Minibinder variants against an antitoxin

The site on this antitoxin posed a problem of mixed chemistry. Two helical stretches displayed leucines, methionines and alanines among charged lysines and glutamates, with a largely polar loop between them. A binder had to cover the greasy patches while leaving the neighbouring polar groups either partnered or open to water.

Target sequence: MPTIKPVSELRNNFKKISELCHEEGEPVFLTKNGHGDMVVMSLGLYEKQQALLELYQKLSKAETESLSEAPKTSHDKLMKEMKAKLNE

Starting minibinder, 94 residues: SNQRKTRIELFILILEKIKEGVLDREYVETAQKGFSGYAKTTKSPDGKAFANEVLLFLKELKENIDDPKKLAAIAERYFKRILALVDAIIAAAQ

Predicted complex (target, then binder):
Amino acid sequence: MPTIKPVSELRNNFKKISELCHEEGEPVFLTKNGHGDMVVMSLGLYEKQQALLELYQKLSKAETESLSEAPKTSHDKLMKEMKAKLNE
Amino acid sequence: SNQRKTRIELFILILEKIKEGVLDREYVETAQKGFSGYAKTTKSPDGKAFANEVLLFLKELKENIDDPKKLAAIAERYFKRILALVDAIIAAAQ
């Protein structure tokens, strides 16, 4: 069940909203005049959601590229990138 | 084939997400679905071997998802294993 609070609670009870975002690990949905208006989440949750979106985009690209041919020079670039990551 | 290049980039991306501390169970399970599909459909024995090695990596990540020190150790071990495998595959294709 999503956590739903009026927008005024962000102003009037920020500590509680912050605790809900961090302790629950889920977004809080804010209503204004009985309608959904904003979503609040911890930065950590936002970053995890962005990482997942990026993964889906890359997986979709990989499926598309299975129908095409990439040049040999792309392998050399990729190997340089892998070796660079190893030395970090 | 060129599918190997794109899948190697996905492996590197996963390593980056471990380093950034944003990897979670859902991320790993999503990656597992992608690499399982690739392992199942690829006609390249080398591509299948690569995909299966990444799947072993993802399994260990999932089993240790709440322990960042273990995630880092798993990433280091599999990076070396998978780099060696990819290097051998590319050398054989030359």
């Amino acid at each position: 069940m999503p956590t739903i609070k009026p927008v005024s609670e962000l102003r009037n009870n920020f500590k509680k909203i912050s605790e809900l975002c961090h302790e629950e690990g889920e977004p809080v949905f804010l209503t204004k005049n009985g309608h959904g208006d904003m979503v609040v989440m911890s930065l950590g949750l936002y970053e995890k959601q962005q990482a997942l979106l990026e993964l889906y985009q890359k997986l979709s690209k990989a499926e598309t590229e299975s129908l095409s041919e990439a040049p040999k020079t792309s392998h050399d670039k990729l190997m340089k990138e892998m070796k660079a990551k190893l030395n970090e | 084939s060129n599918q190997r290049k794109t899948r190697i980039e996905l492996f590197i991306l996963i390593l980056e997400k471990i380093k950034e501390g944003v990897l979670d169970r859902e991320y790993v399970e999503t990656a597992q679905k992608g690499f399982s599909g690739y392992a199942k459909t690829t006609k390249s024995p080398d591509g299948k071997a690569f995909a299966n090695e990444v799947l072993l990596f993802l399994k260990e990540l999932k089993e240790n998802i709440d322990d960042p020190k273990k995630l880092a150790a798993i990433a280091e071990r599999y990076f070396k294993r998978i780099l060696a495998l990819v290097d051998a595959i590319i050398a054989a294709a030359q």

Structures and outcomes were all computed rather than measured, with each effect judged by comparing predicted interfaces. Every mutant carried changes to the binder and was compared with the working design, the best one up to that point.

1. With p.Leu10Tyr/p.Leu83Arg, predicted affinity fell sharply. Binder Leu10 had rested against target Lys58 and Leu59, and binder Leu83 against target Met79 and Met82. The model could not place the mutant reliably. A bulky ring at the first patch or a charge beside the methionines may have been responsible, but the two were not separated.

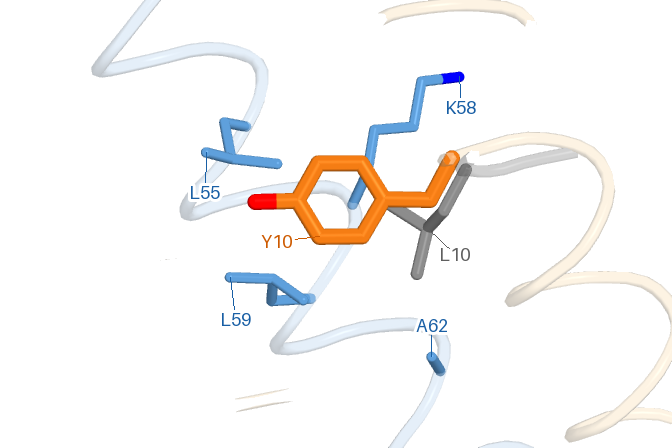
Binder p.Leu10Tyr, overlaid on the earlier pose near target Leu55, Lys58, Leu59 and Ala62, with the old side chain gray, the new one orange and target residues blue. The close-ups each come from a single predicted structure, whose polar contacts are dashed; some don't hold up in repeat predictions, and the text doesn't count them.

2. The pair p.Val22Ile/p.Tyr27Val was predicted to weaken binding greatly. Val22, in a binder loop, had touched target Glu47 and Ala51, while Tyr27 on binder helix 2 had covered target Ala51, Leu52 and Leu55. No dependable complex emerged. Valine was probably too short to replace the ring, although the enlarged loop residue may also have mattered.

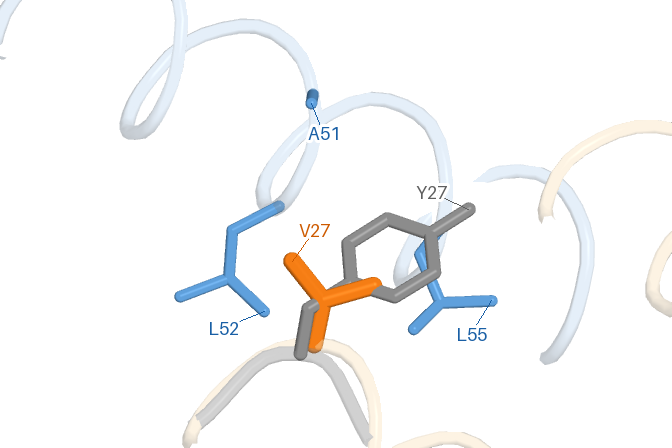
Binder p.Tyr27Val, overlaid on the earlier pose beside target Ala51, Leu52 and Leu55.

3. The mutant p.Leu10Met/p.Val86Ala came out behind in the prediction. Binder Leu10 had contacted target Lys58 and Leu59, whereas Val86 on binder helix 4 had only grazed target Met79. The new arrangement was uncertain. Flexible methionine may have fitted less snugly than branched leucine, or alanine may have left a gap.

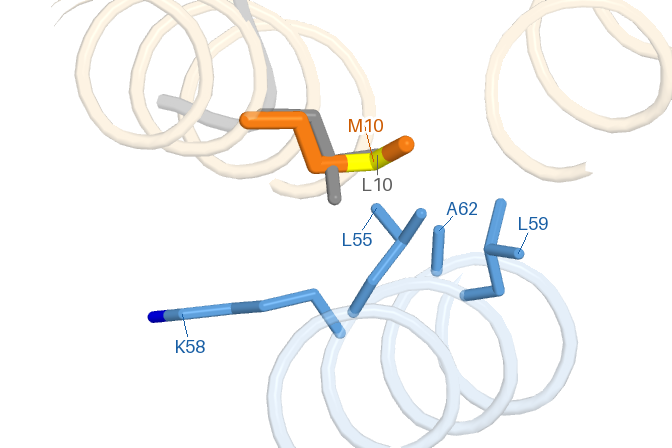
Binder p.Leu10Met with target Leu55, Lys58, Leu59 and Ala62.

4. By the model, p.Phe11Leu/p.Phe79Leu was less likely to bind. Both binder rings, on helices 1 and 4, had leaned on target Met82, and Phe79 had also reached target Leu86. The leucines kept the hydrophobic character but offered less surface, a possible explanation that the poorly defined complex could not confirm.

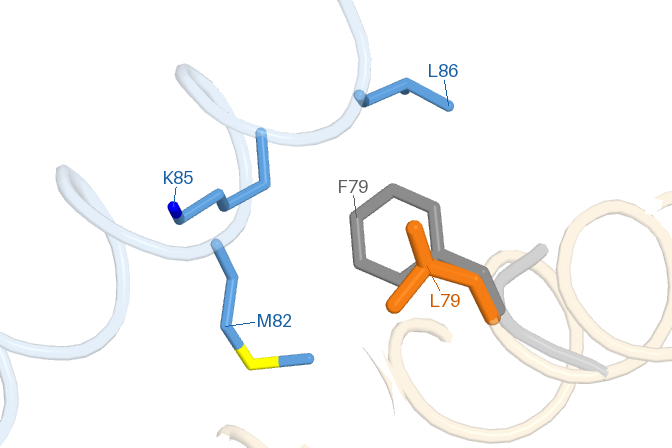
Binder p.Phe79Leu, superimposed on the earlier pose near target Met82, Lys85 and Leu86.

5. After p.Arg7Glu/p.Lys19Arg, the modelled interface deteriorated severely. Binder Arg7 had lain against target Ala62 and hydrogen-bonded to its backbone, and binder Lys19 had formed a salt bridge with target Glu88. The mutant's contacts were unresolved. The charge reversal was the likelier culprit, since glutamate cannot donate that hydrogen bond, whereas arginine at 19 preserved the positive charge.

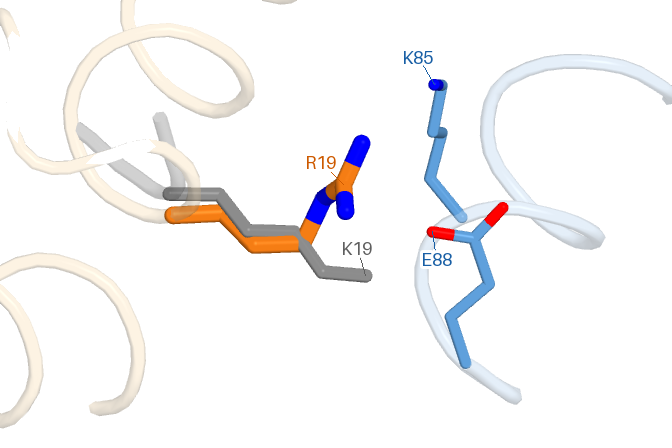
Binder p.Lys19Arg, superimposed on the earlier pose near target Lys85 and Glu88.

6. With p.Phe79Arg alone, predicted affinity rose greatly, and this became the working design. The phenylalanine had sat against target Met82 and Leu86; arginine kept the Leu86 contact and added a hydrogen bond to its backbone. The binder also shifted: its Arg4 bonded to target His75 and its Glu9 reached target Met82 and Lys85, while its Phe11 and Ile12 left Met82. Arginine's hydrocarbon stem and polar tip plausibly suited this helix end, though the rearrangement may have supplied part of the gain.

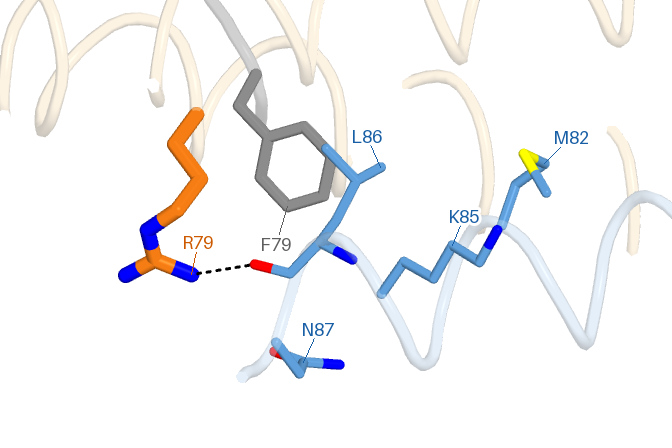
Binder p.Phe79Arg with target Met82, Lys85, Leu86 and Asn87.

7. The combination p.Glu9His/p.Tyr27Leu finished far behind in the prediction. Binder Glu9 had touched target Met82 and paired with Lys85, and binder Tyr27 had spanned target Ala51, Leu52 and Leu55. No trustworthy placement was found. Mostly neutral histidine would forfeit the salt bridge, and leucine lacks the ring's broad face, so either could have contributed.

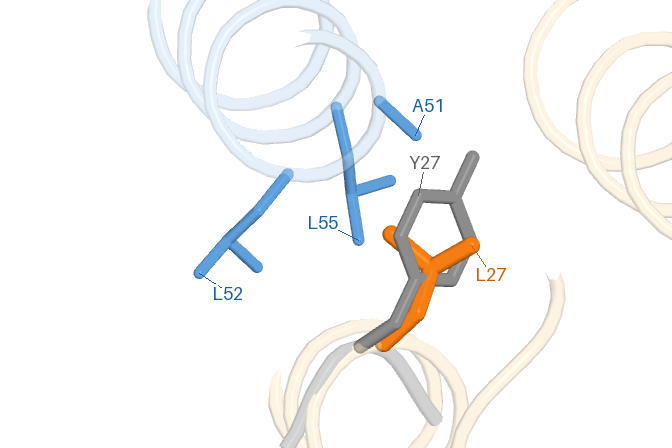
Binder p.Tyr27Leu beside target Ala51, Leu52 and Leu55.

8. Under p.Leu83Ile/p.Asp87Glu, predicted affinity stayed about level, and neither change was kept. Binder Leu83 had by now lain against target Lys83, Leu86 and Asn87, of which isoleucine retained only Leu86. Glutamate at binder position 87 preserved aspartate's contact and salt bridge with target Lys83, suggesting that either acid could serve.

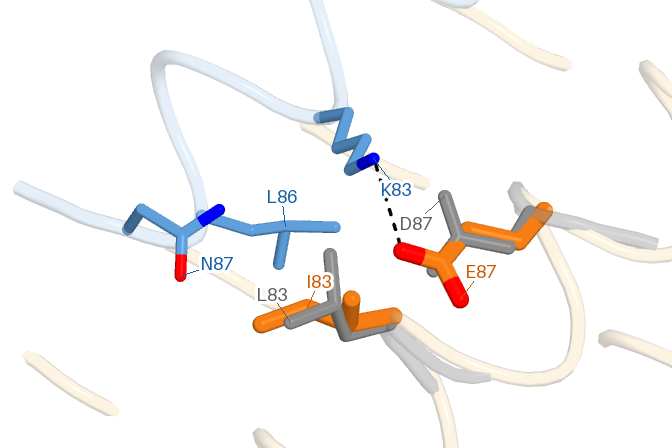
Binder p.Leu83Ile/p.Asp87Glu with target Lys83, Leu86 and Asn87.

9. The single change p.Asp87Tyr was predicted to weaken binding drastically. It removed the binder carboxylate that had paired with target Lys83, and the model no longer settled on a complex. Given that glutamate had been tolerated, the cause was probably the lost charge, the ring's bulk, or both.

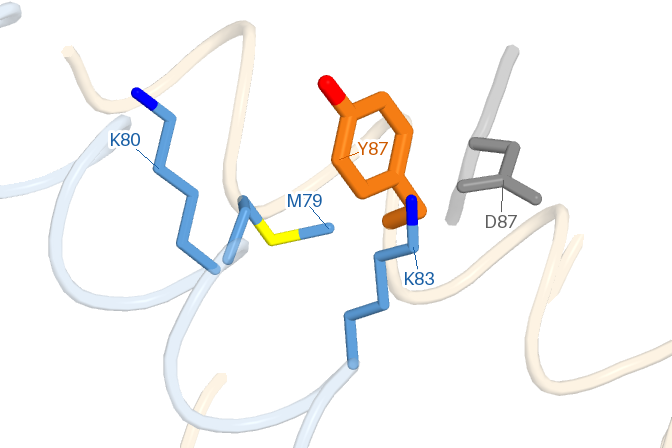
Binder p.Asp87Tyr, overlaid on the earlier pose near target Met79, Lys80 and Lys83.

10. With p.Arg4Phe/p.Asp24Thr, the modelled interface improved, and both changes entered the working design. Binder position 4 traded a hydrogen bond to target His75 for contact with Met79, a favourable kind of partner for an aromatic ring. In the binder loop, Thr24 settled against target Lys48, which aspartate had only brushed. Either addition might have outweighed the contact lost between binder Thr30 and target Leu52.

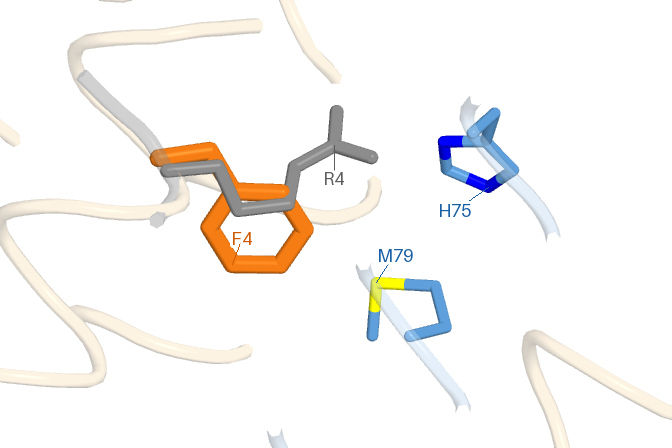
Binder p.Arg4Phe beside target His75 and Met79.

11. The mutant p.Thr6Glu/p.Tyr27Gln was far less likely to bind, by the model. Binder Thr6 had touched target Ala62 and hydrogen-bonded to Glu65, which a glutamate might repel. Glutamine meanwhile replaced the binder ring over target Ala51, Leu52 and Leu55 with a polar amide. Both were plausible costs, but the geometry was too uncertain to inspect.

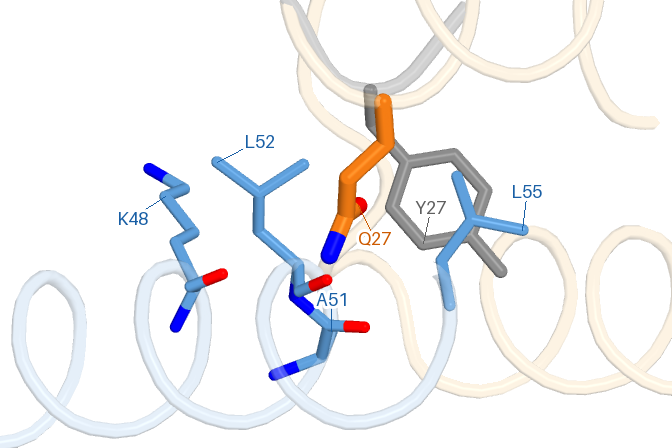
Binder p.Tyr27Gln, overlaid on the earlier pose near target Lys48, Ala51, Leu52 and Leu55.

12. For p.Leu10Lys/p.Glu26Thr, predicted affinity fell steeply. Binder Leu10 had lain along target Lys58, and binder Glu26 against target Leu52. The mutant had no well-defined position on the target. Setting one lysine beside another may have introduced repulsion, while the shorter threonine may have lost its reach to Leu52.

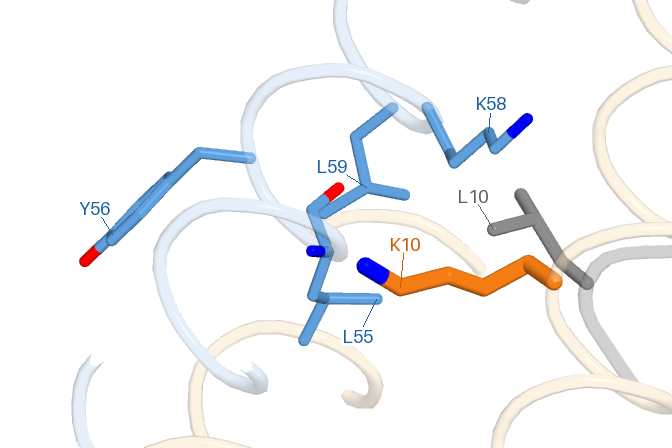
Binder p.Leu10Lys, superimposed on the earlier pose near target Leu55, Tyr56, Lys58 and Leu59.

13. Following p.Asn2Ile/p.Leu10Asp, the modelled interface deteriorated badly. Binder Asn2 had merely skimmed target Glu65 and Ala70, so suspicion fell more on the loss of binder Leu10 against target Lys58. Aspartate complements lysine's charge but offers little surface to its hydrocarbon stem. No reliable structure was available to test that reading.

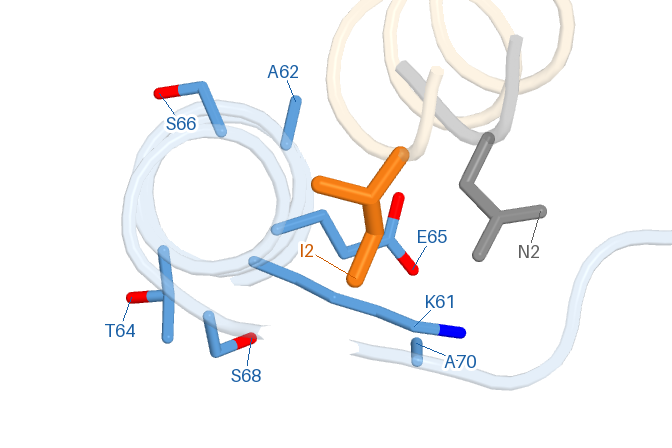
Binder p.Asn2Ile, overlaid on the earlier pose near target Ala62, Glu65, Ser66, Ser68 and Ala70.

14. The change p.Gln3Glu came out about even in the prediction and was not carried forward. Binder Gln3 had touched target Ala62 and bonded to its backbone. Glutamate instead contacted and hydrogen-bonded to target Ser66, which also gained a bond from binder Arg7. One set of polar contacts apparently compensated for the other.

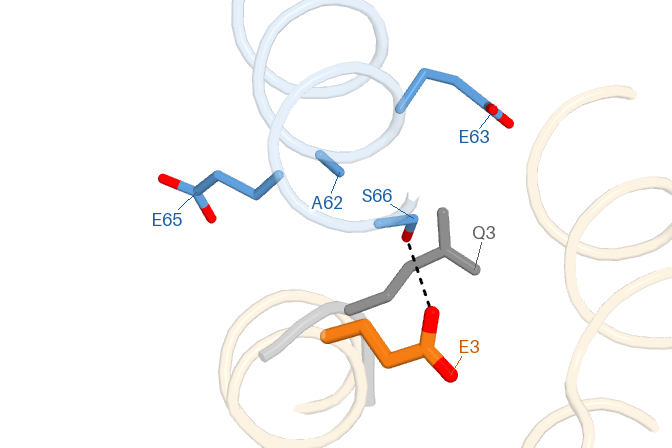
Binder p.Gln3Glu with target Ala62, Glu63, Glu65 and Ser66.

15. On its own, p.Tyr27Gln was predicted to weaken binding severely. Without the binder ring across target Ala51, Leu52 and Leu55, the model found no convincing complex. This isolated position 27, and agreed with the paired valine and leucine mutants in suggesting that the patch favoured a broad aromatic surface.

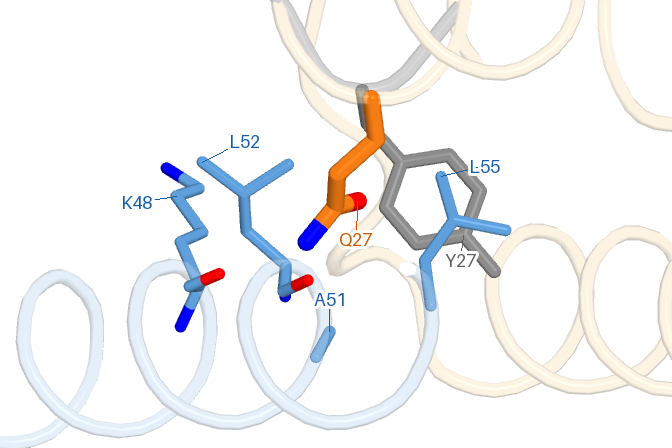
Binder p.Tyr27Gln, superimposed on the earlier pose beside target Lys48, Ala51, Leu52 and Leu55.

16. With p.Val86Leu/p.Ile90Glu, predicted affinity hardly moved, and the working design stood. Binder position 86 still touched target Met79 and Lys83. Binder Ile90 had contacted target Met79, Lys80 and Lys83; glutamate kept Met79 and formed a salt bridge with Lys83. Losses elsewhere, including the contact of binder Phe4 with target Met79, may have offset that bridge.

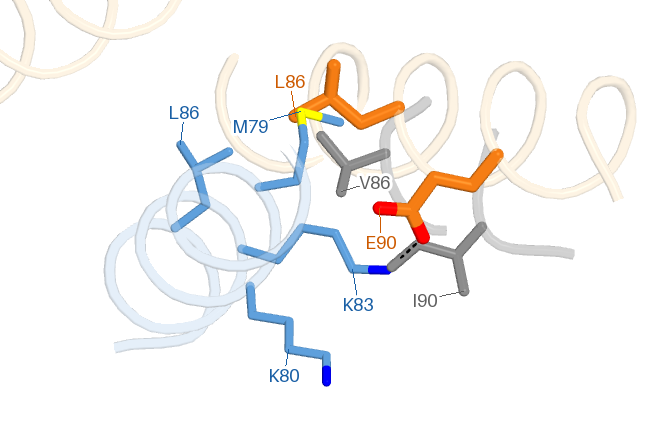
Binder p.Val86Leu/p.Ile90Glu with target Met79, Lys80, Lys83 and Leu86.

17. The pair p.Leu10Ile/p.Ala93Gly was predicted to strengthen binding and became the working design. Binder Ile10 reached target Leu59 as well as leucine's partner, Lys58. Binder Ala93 had scarcely met target Asp76, whereas the glycine backbone hydrogen-bonded to target Lys72, perhaps helped by its flexibility. Binder Ser1 and Gln3 gained backbone bonds to target Ser66, although some contacts lapsed, including the bridge from binder Glu9 to target Lys85. Neither change could be credited alone.

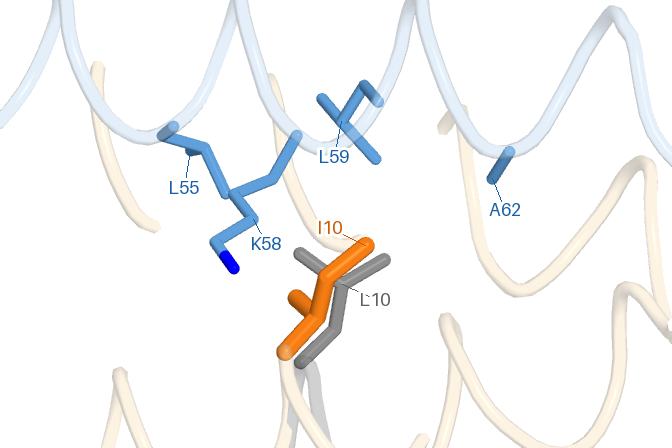
Binder p.Leu10Ile with target Leu55, Lys58, Leu59 and Ala62.

18. The mutant p.Ser1Val/p.Glu26Arg came out far behind in the prediction. Binder Ser1 had hydrogen-bonded to target Glu65 and the Ser66 backbone; valine only grazed target Glu65, Ala70 and Pro71. Binder Gln3 also lost its bonds to Glu65 and Ser66, despite new contacts further along helix 1. Binder position 26 still touched target Leu52. Removing the serine hydroxyl may have loosened the N-terminus, though the charge reversal could not be excluded.

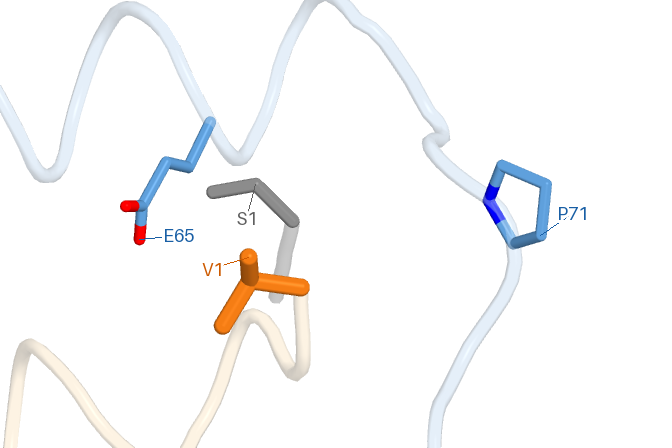
Binder p.Ser1Val beside target Glu65 and Pro71.

The best design overall was mutant 17, which carried p.Arg4Phe/p.Leu10Ile/p.Asp24Thr/p.Phe79Arg/p.Ala93Gly and came out far ahead of the start in the prediction.

Final sequence: SNQFKTRIEIFILILEKIKEGVLTREYVETAQKGFSGYAKTTKSPDGKAFANEVLLFLKELKENIDDPKKLAAIAERYRKRILALVDAIIAAGQ

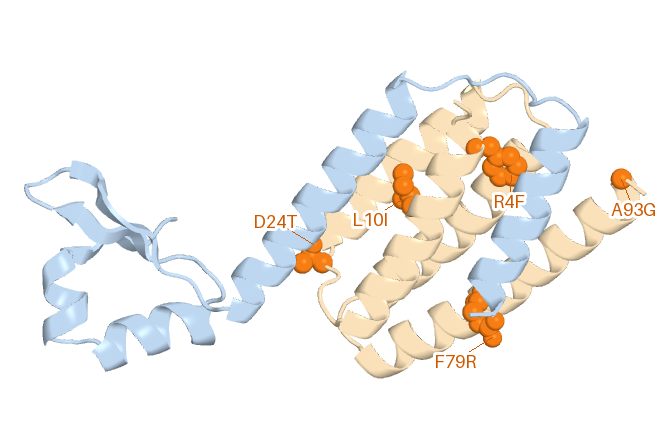
The whole final complex, with the target pale blue, the binder pale orange and side chains that differ from the start as orange spheres.

Along the site's first helical stretch, the predictions favoured well-fitted hydrophobic cover: binder Tyr27 over target Ala51, Leu52 and Leu55, and a branched aliphatic residue at binder position 10 against target Lys58 and Leu59. At the target loop, they favoured hydrogen-bonding residues, with binder Ser1, Gln3 and Thr6 engaging target Glu65 and binder Arg7 pairing with target Glu63.

Along the second stretch, single changes supported arginine at binder position 79, bonded to the backbone of target Leu86, and an acid at binder position 87 facing target Lys83. Binder Phe4, Ile8, Leu83 and Val86 covered the nearby target leucines and methionines. Binder Phe4, Ile10, Thr24 and Gly93 arrived in pairs, so their individual value remained uncertain.

The predictions argued most directly against glutamine at binder position 27 and tyrosine at 87. Paired changes also cautioned against aliphatic residues at 27; charged, aromatic or methionine side chains at 10; acids at 6 or 7; arginine at 83; and valine at 1. Binder positions 3, 86 and 90 appeared to leave some room for variation.